The surface covered by this nanobody lay on a bacterial thiamin biosynthesis sulfur carrier protein. It ran across largely hydrophobic strands, with a charged helical patch at one edge and a glycine-rich tail at another.

Target sequence: MLTLTVNGKTRTYHNLASLSDLLQQLQFDPERVAIEYNGTIVTRDRFATTALHTGDRVEIVQFVGGG

Starting binder: EVQLVESGGGLVKPGGSLRLSCAASGFTVSGYIMAWFRQAPGKEREFVSAIFRPGVTDFARSVKGRFTISRDNAKNSLYLQMNSLRAEDTAVYYCAAFPRFSGSGSGGAENYWGQGTLVTVSS

Predicted structure:
């Protein structure tokens, strides 16, 4: 159980350990997002290996490609 | 009025290089996440590269090490340098602008897209 701030909203999350897990729970396509983790951009090849902890701040931009 | 206008597309042989340009008007590129996407016929549009700020960039796995992205704030323009081109790089390339890390409920902010420029990699 982790308490994270995602896009400025603080919530408790269950059953996740990494940025990949967070994206899956939020139903975001990892090929269509950019993530800033605690002020640092995380490239998509690092999503599965970036561990999350209570107090982490995550900013997610979704690249909607329908246009 | 916001506009993104891509240029520099064309026909190039495998192994060749091409530089795409994107001229922006109606907003300042330094205030946005600027990105390139591409769409091959019959496929979904896919991410190619983004620049968040100088020295902070990201790339799709298929182009990492071959493509570089840059922007010129004085010319309000975005660039994609494509090297070691392959047939699978053939696509229409789109310039796009995204508001920097706006949270949910950001009023009025929207993504902007250019019209695309065709890149064909063929013998």
């Amino acid at each position: 159980m982790l308490t994270l701030t995602v896009n400025g909203k603080t919530r408790t999350y269950h059953n996740l350990a990494s940025l990949s897990d967070l994206l899956q729970q939020l139903q975001f396509d990892p090929e269509r997002v950019a993530i800033e983790y605690n002020g640092t951009i995380v490239t998509r090849d690092r999503f599965a290996t970036t561990a999350l902890h209570t107090g982490d701040r995550v900013e997610i931009v979704q690249f909607v490609g329908g246009g | 009025e916001v506009q993104l206008v891509e240029s520099g597309g064309g026909l190039v042989k495998p192994g060749g290089s091409l530089r795409l340009s994107c001229a922006a008007s109606g907003f300042t590129v330094s205030g946005y996440i600027m990105a390139w996407f591409r769409q091959a016929p019959g496929k979904e549009r896919e991410f190619v590269s983004a620049i968040f700020r100088p020295g902070v960039t990201d790339f799709a796995r298929s182009v990492k090490g071959r493509f570089t992205i840059s922007r010129d704030n004085a010319k309000n323009s975005l660039y994609l340098q494509m090297n070691s081109l392959r047939a699978e790089d053939t696509a229409v390339y789109y310039c796009a602008a995204f508001p920097r890390f706006s949270g949910s409920g950001s009023g009025g902010a929207e993504n902007y897209w250019g019209q695309g420029t065709l890149v064909t990699v063929s013998s």

All structures and binding outcomes here were computed, not measured in a laboratory. Numbering is sequential along each chain, not by an antibody scheme.

At the start, binder Ile33, Phe37, Phe47 and Phe98 surrounded target Phe63, while binder Glu44, Asp58 and Lys64 formed salt bridges with target Arg32, Arg44 and Asp45, respectively. Each variant was built on the current lead, the best binder to that point.

## Variant 1: F52N and F98Y

Our calculations indicated that F52N with F98Y disfavored complex formation. Binder Phe52 had rested against target Ala34 and Ile41, and binder Phe98 against target Phe63. Added polarity may have suited these hydrophobic partners poorly, but no reliable structure emerged.

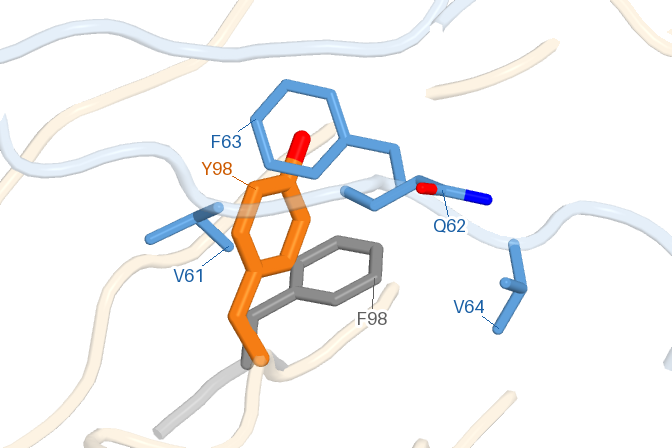
F98Y overlaid on the earlier pose near target Phe63, with the old side chain gray, the new one orange and target residues blue. These views use one predicted model apiece and draw its polar contacts as dashes; only those that persist from model to model count as bonds in the text.

## Variant 2: V56M and F98W

The V56M and F98W variant lost predicted affinity. Binder Val56 in CDR2 had touched target Ile41, and binder Phe98 in CDR3 had met target Phe63. Larger side chains might have crowded either site, though their placement was uncertain.

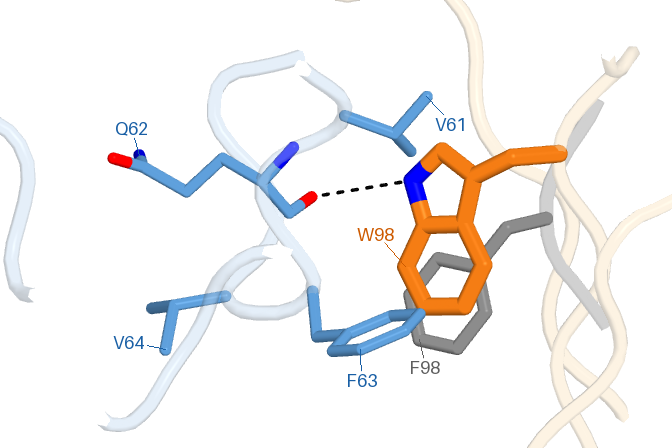
F98W beside target Val61, Gln62, Phe63 and Val64.

## Variant 3: F101V

Taken alone, F101V was expected to bind less tightly than the current lead. This CDR3 ring had covered target Glu59 and Val61. Valine probably lacked the reach, although its contacts could not be established.

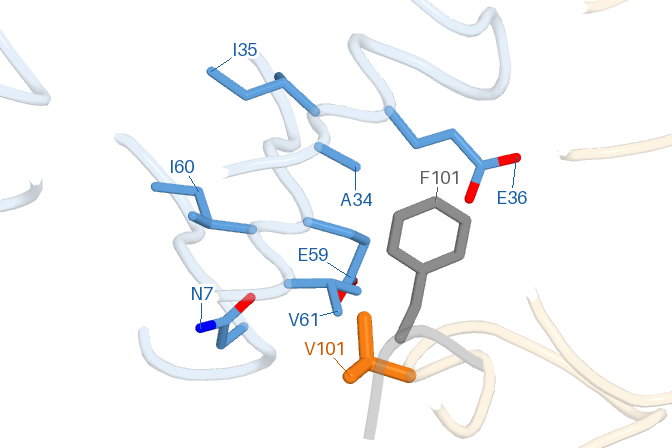
F101V near target Ala34, Glu59 and Val61.

## Variant 4: D58L and S104E

The modelled effect of D58L with S104E was reduced target engagement. Binder Asp58 had contacted target Thr43 and formed a salt bridge with Arg44, which leucine cannot do. Binder Ser104 had only grazed target Asn7 and Lys9. With paired swaps and no dependable pose, the cause stayed open.

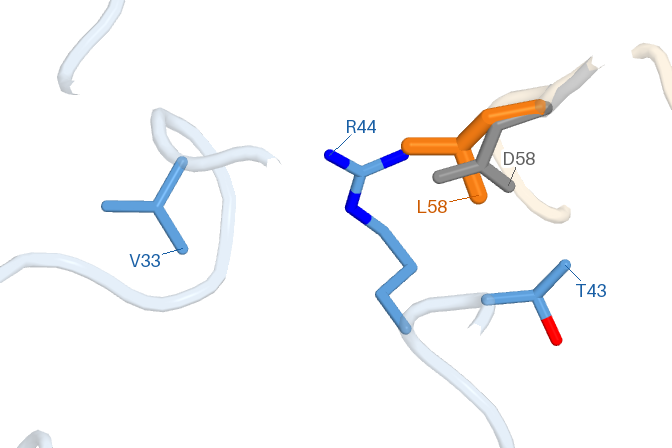
D58L overlaid on the earlier pose near target Thr43 and Arg44.

## Variant 5: F52Y

With F52Y applied, predicted binding was enhanced, and this variant became the current lead. Tyrosine kept the CDR2 ring against target Ala34 and Ile41 while adding a hydroxyl. Binder Arg53 gained contact with target Ile41, and binder Phe101 with target Ala34 and Ile35, suggesting that neighboring residues settled more closely.

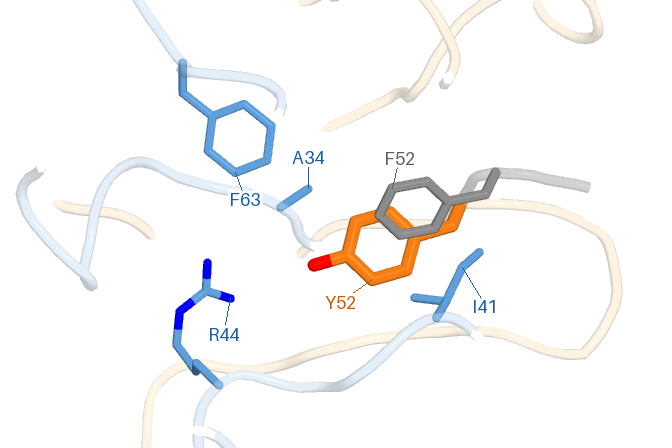
F52Y beside target Ala34, Ile41, Arg44 and Phe63.

## Variant 6: F101L

Our calculations indicated that F101L disfavored the complex. Binder Phe101 had spanned target Ala34, Ile35, Glu36, Ile41, Glu59 and Val61, whereas leucine retained only Glu59 and Val61. Binder Arg53 also left target Ile41. Hydrophobicity alone apparently could not replace a broad, flat ring.

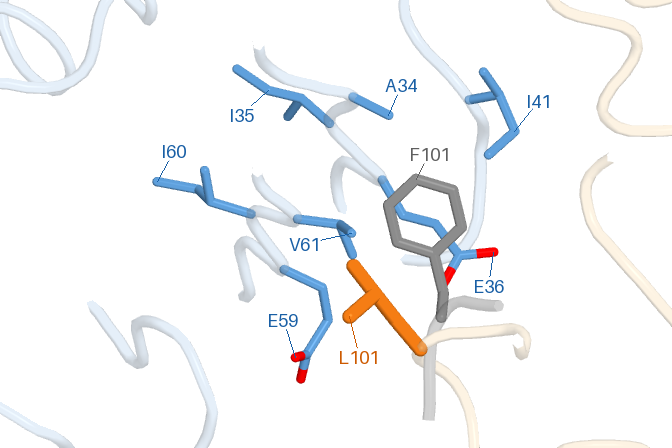
F101L near target Ala34, Ile41, Glu59 and Val61.

## Variant 7: N111I

The N111I variant lost computed affinity. Binder Asn111 in CDR3 had hydrogen-bonded to the backbone of target Val64. Isoleucine, with no polar side-chain group, merely brushed target Gln62 and Val64, so the missing bond was a likely cause.

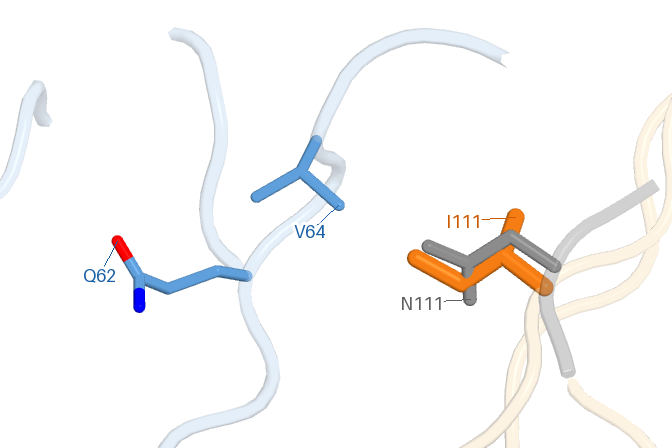
N111I beside target Gln62 and Val64.

## Variant 8: R53K and N111D

Together, R53K and N111D were predicted to loosen binding relative to the current lead. Binder Lys53 kept arginine's charge and its contact with target Ile41, while binder Asp111 lost the hydrogen bond to target Val64. This comparison could not separate their effects.

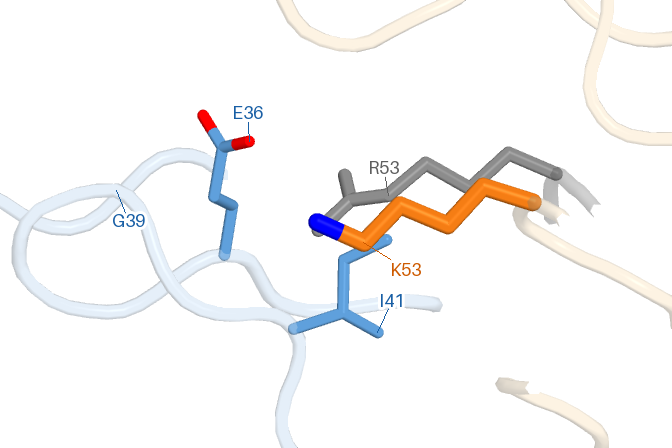
R53K near target Glu36, Gly39 and Ile41.

## Variant 9: Y52I and D58W

Under Y52I and D58W, modelled engagement fell sharply. CDR2 gave up both its ring against target Ala34 and Ile41 and its salt bridge and hydrogen bond to target Arg44. Either loss, or tryptophan's bulk, could have mattered; the variant could not be placed with confidence.

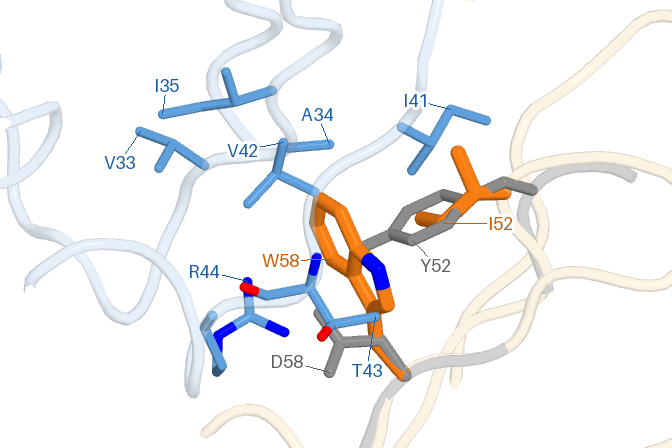
Y52I and D58W overlaid on the earlier pose near target Ala34, Ile41 and Arg44.

## Variant 10: N111D

With N111D alone, predicted binding was reduced. Aspartate resembles asparagine in shape but lacks its hydrogen-bond donor, and it only skimmed target Val64 and Gly65. This swap could have accounted for variant 8, leaving the effect of R53K unresolved.

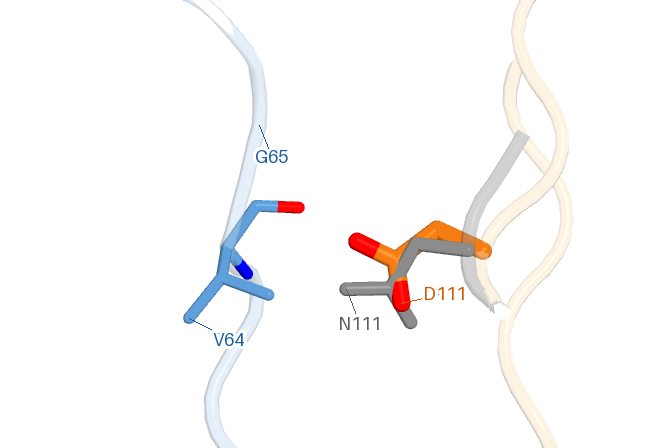
N111D beside target Val64 and Gly65.

## Variant 11: S102G and N111G

Our calculations indicated that S102G with N111G favored complex formation, and both entered the current lead. Binder Gly111 hydrogen-bonded to target Val64 backbone to backbone, and binder Glu110 came to rest on target Val64 and Gly65. Glycine's flexibility may have let CDR3 approach the tail, although neither swap was tested alone. Binder position 102 still scarcely touched target Glu59, and the gain came despite binder Asp58 nearing the similarly charged target Asp45.

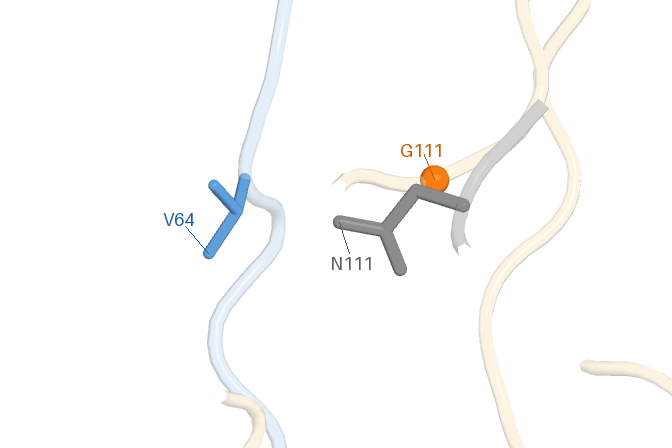
N111G beside target Val64.

## Variant 12: F101T

The F101T variant suffered a large loss of predicted affinity. Small, polar threonine made only glancing contact with target Glu59 and Val61, probably leaving the strands poorly covered. Binder Asp58 no longer sat close to target Asp45, but any relief from repulsion did not compensate.

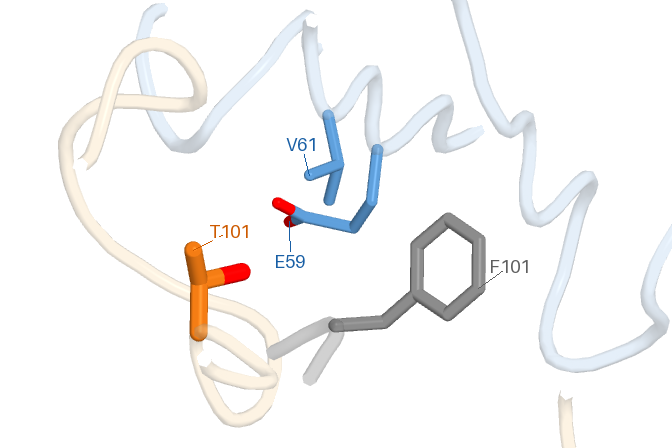
F101T near target Glu59 and Val61, with the old binder overlaid on the new pose.

## Variant 13: G105D and E110M

The G105D and E110M variant was expected to bind less tightly than the current lead. Binder Asp105 lost glycine's faint contact with target Ile60 and Val61, while binder Met110 kept target Val64 but lost Gly65. These small CDR3 changes did not clearly explain the result.

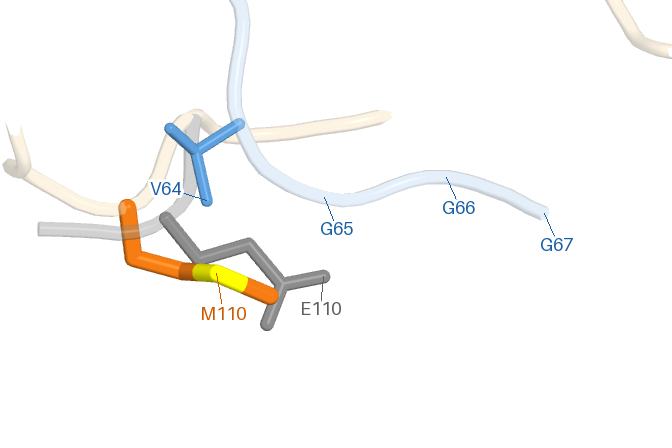
E110M beside the target tail, Val64 to Gly67.

## Variant 14: F101K and G111Y

The computed effect of F101K with G111Y was greatly reduced engagement. Binder Lys101 found no lasting partner. Binder Tyr111 leaned on target Val64 without the backbone bond, the pose shifted, and binder Glu110 left the tail. Both a charge replacing the ring and bulk replacing glycine may have contributed.

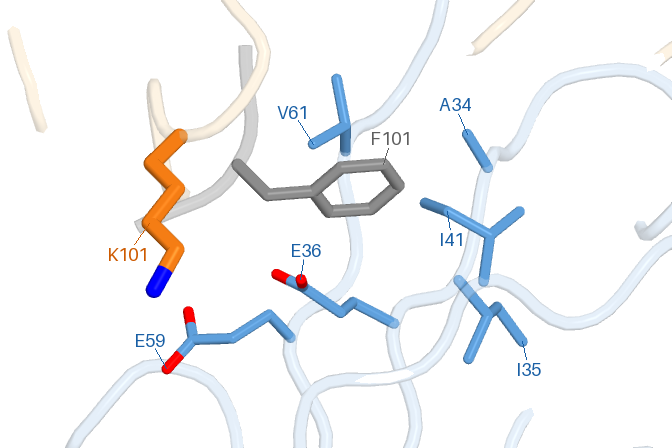
F101K near target Ala34, Glu36, Glu59 and Val61.

## Variant 15: R100G and G107Q

With R100G and G107Q applied, predicted binding was enhanced, and both CDR3 swaps were carried forward. Binder position 100 grazed target Val61 before and after, and binder Gln107 lost glycine's marginal contact with target Gln62. The backbone hydrogen bond between binder Arg45 and target Arg32 also disappeared. The contacts did not explain the gain.

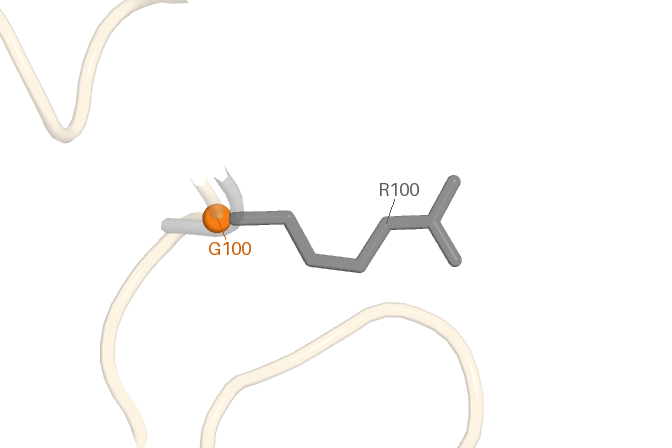
R100G, with no target residue near enough to be drawn.

## Variant 16: R53S and F101M

Our calculations indicated that R53S with F101M strongly disfavored the complex. Binder Ser53 lost arginine's salt bridge to target Glu36 and its contact with Ile41. Binder Met101 covered part of the ring's site but missed target Ile41 and Glu59, and binder Ser106 lost hydrogen bonds to target Asn7 and Glu59. Lost charge pairing and thinner packing were both plausible causes.

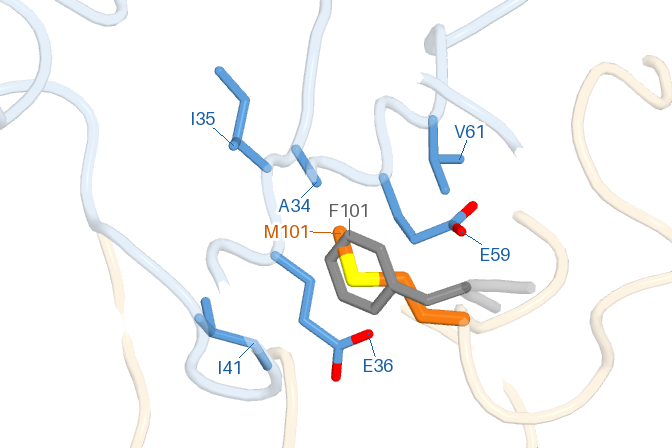
F101M near target Ala34, Ile35, Glu36 and Val61.

## The resulting design

Variant 15 was the best overall, carrying F52Y, R100G, S102G, G107Q and N111G. Its predicted binding was far better than that of the starting binder, and its interface was modelled with moderate confidence.

Final binder: EVQLVESGGGLVKPGGSLRLSCAASGFTVSGYIMAWFRQAPGKEREFVSAIYRPGVTDFARSVKGRFTISRDNAKNSLYLQMNSLRAEDTAVYYCAAFPGFGGSGSQGAEGYWGQGTLVTVSS

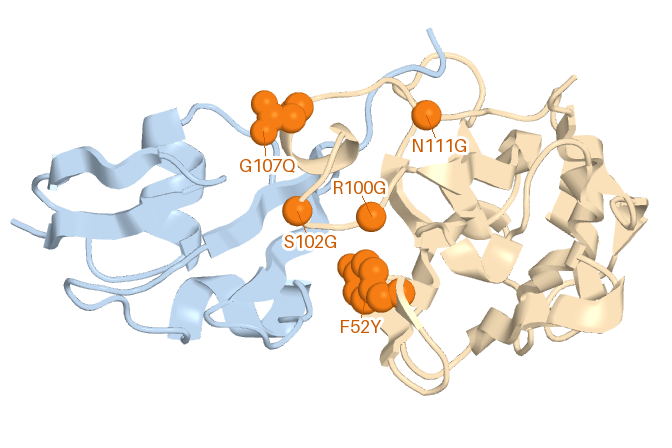
The final complex, with the target pale blue, the binder pale orange and side chains that differ from the start as orange spheres.

Against this target, the predictions favored aromatic rings over the hydrophobic surface. The clearest case was binder Phe101, which spanned the strands and outperformed valine, leucine and threonine as single swaps. Tyrosine was preferred to phenylalanine at binder position 52, against target Ala34 and Ile41, while binder Phe37, Phe47 and Phe98 enclosed target Phe63.

Around that core, the favored design paired binder Arg53, Asp58 and Lys64 with target Glu36, Arg44 and Asp45, although none of these was tested alone. At the tail, the predictions favored a hydrogen bond from binder position 111 to the backbone of target Val64, supplied by asparagine or, in the best design, by glycine's main chain.

They argued against smaller, non-aromatic residues at binder position 101 and side chains at 111 that forfeited this bond. More tentatively, since the evidence came from paired swaps, they also argued against enlarging binder Phe98, removing the ring at 52, or neutralizing binder Arg53 or Asp58.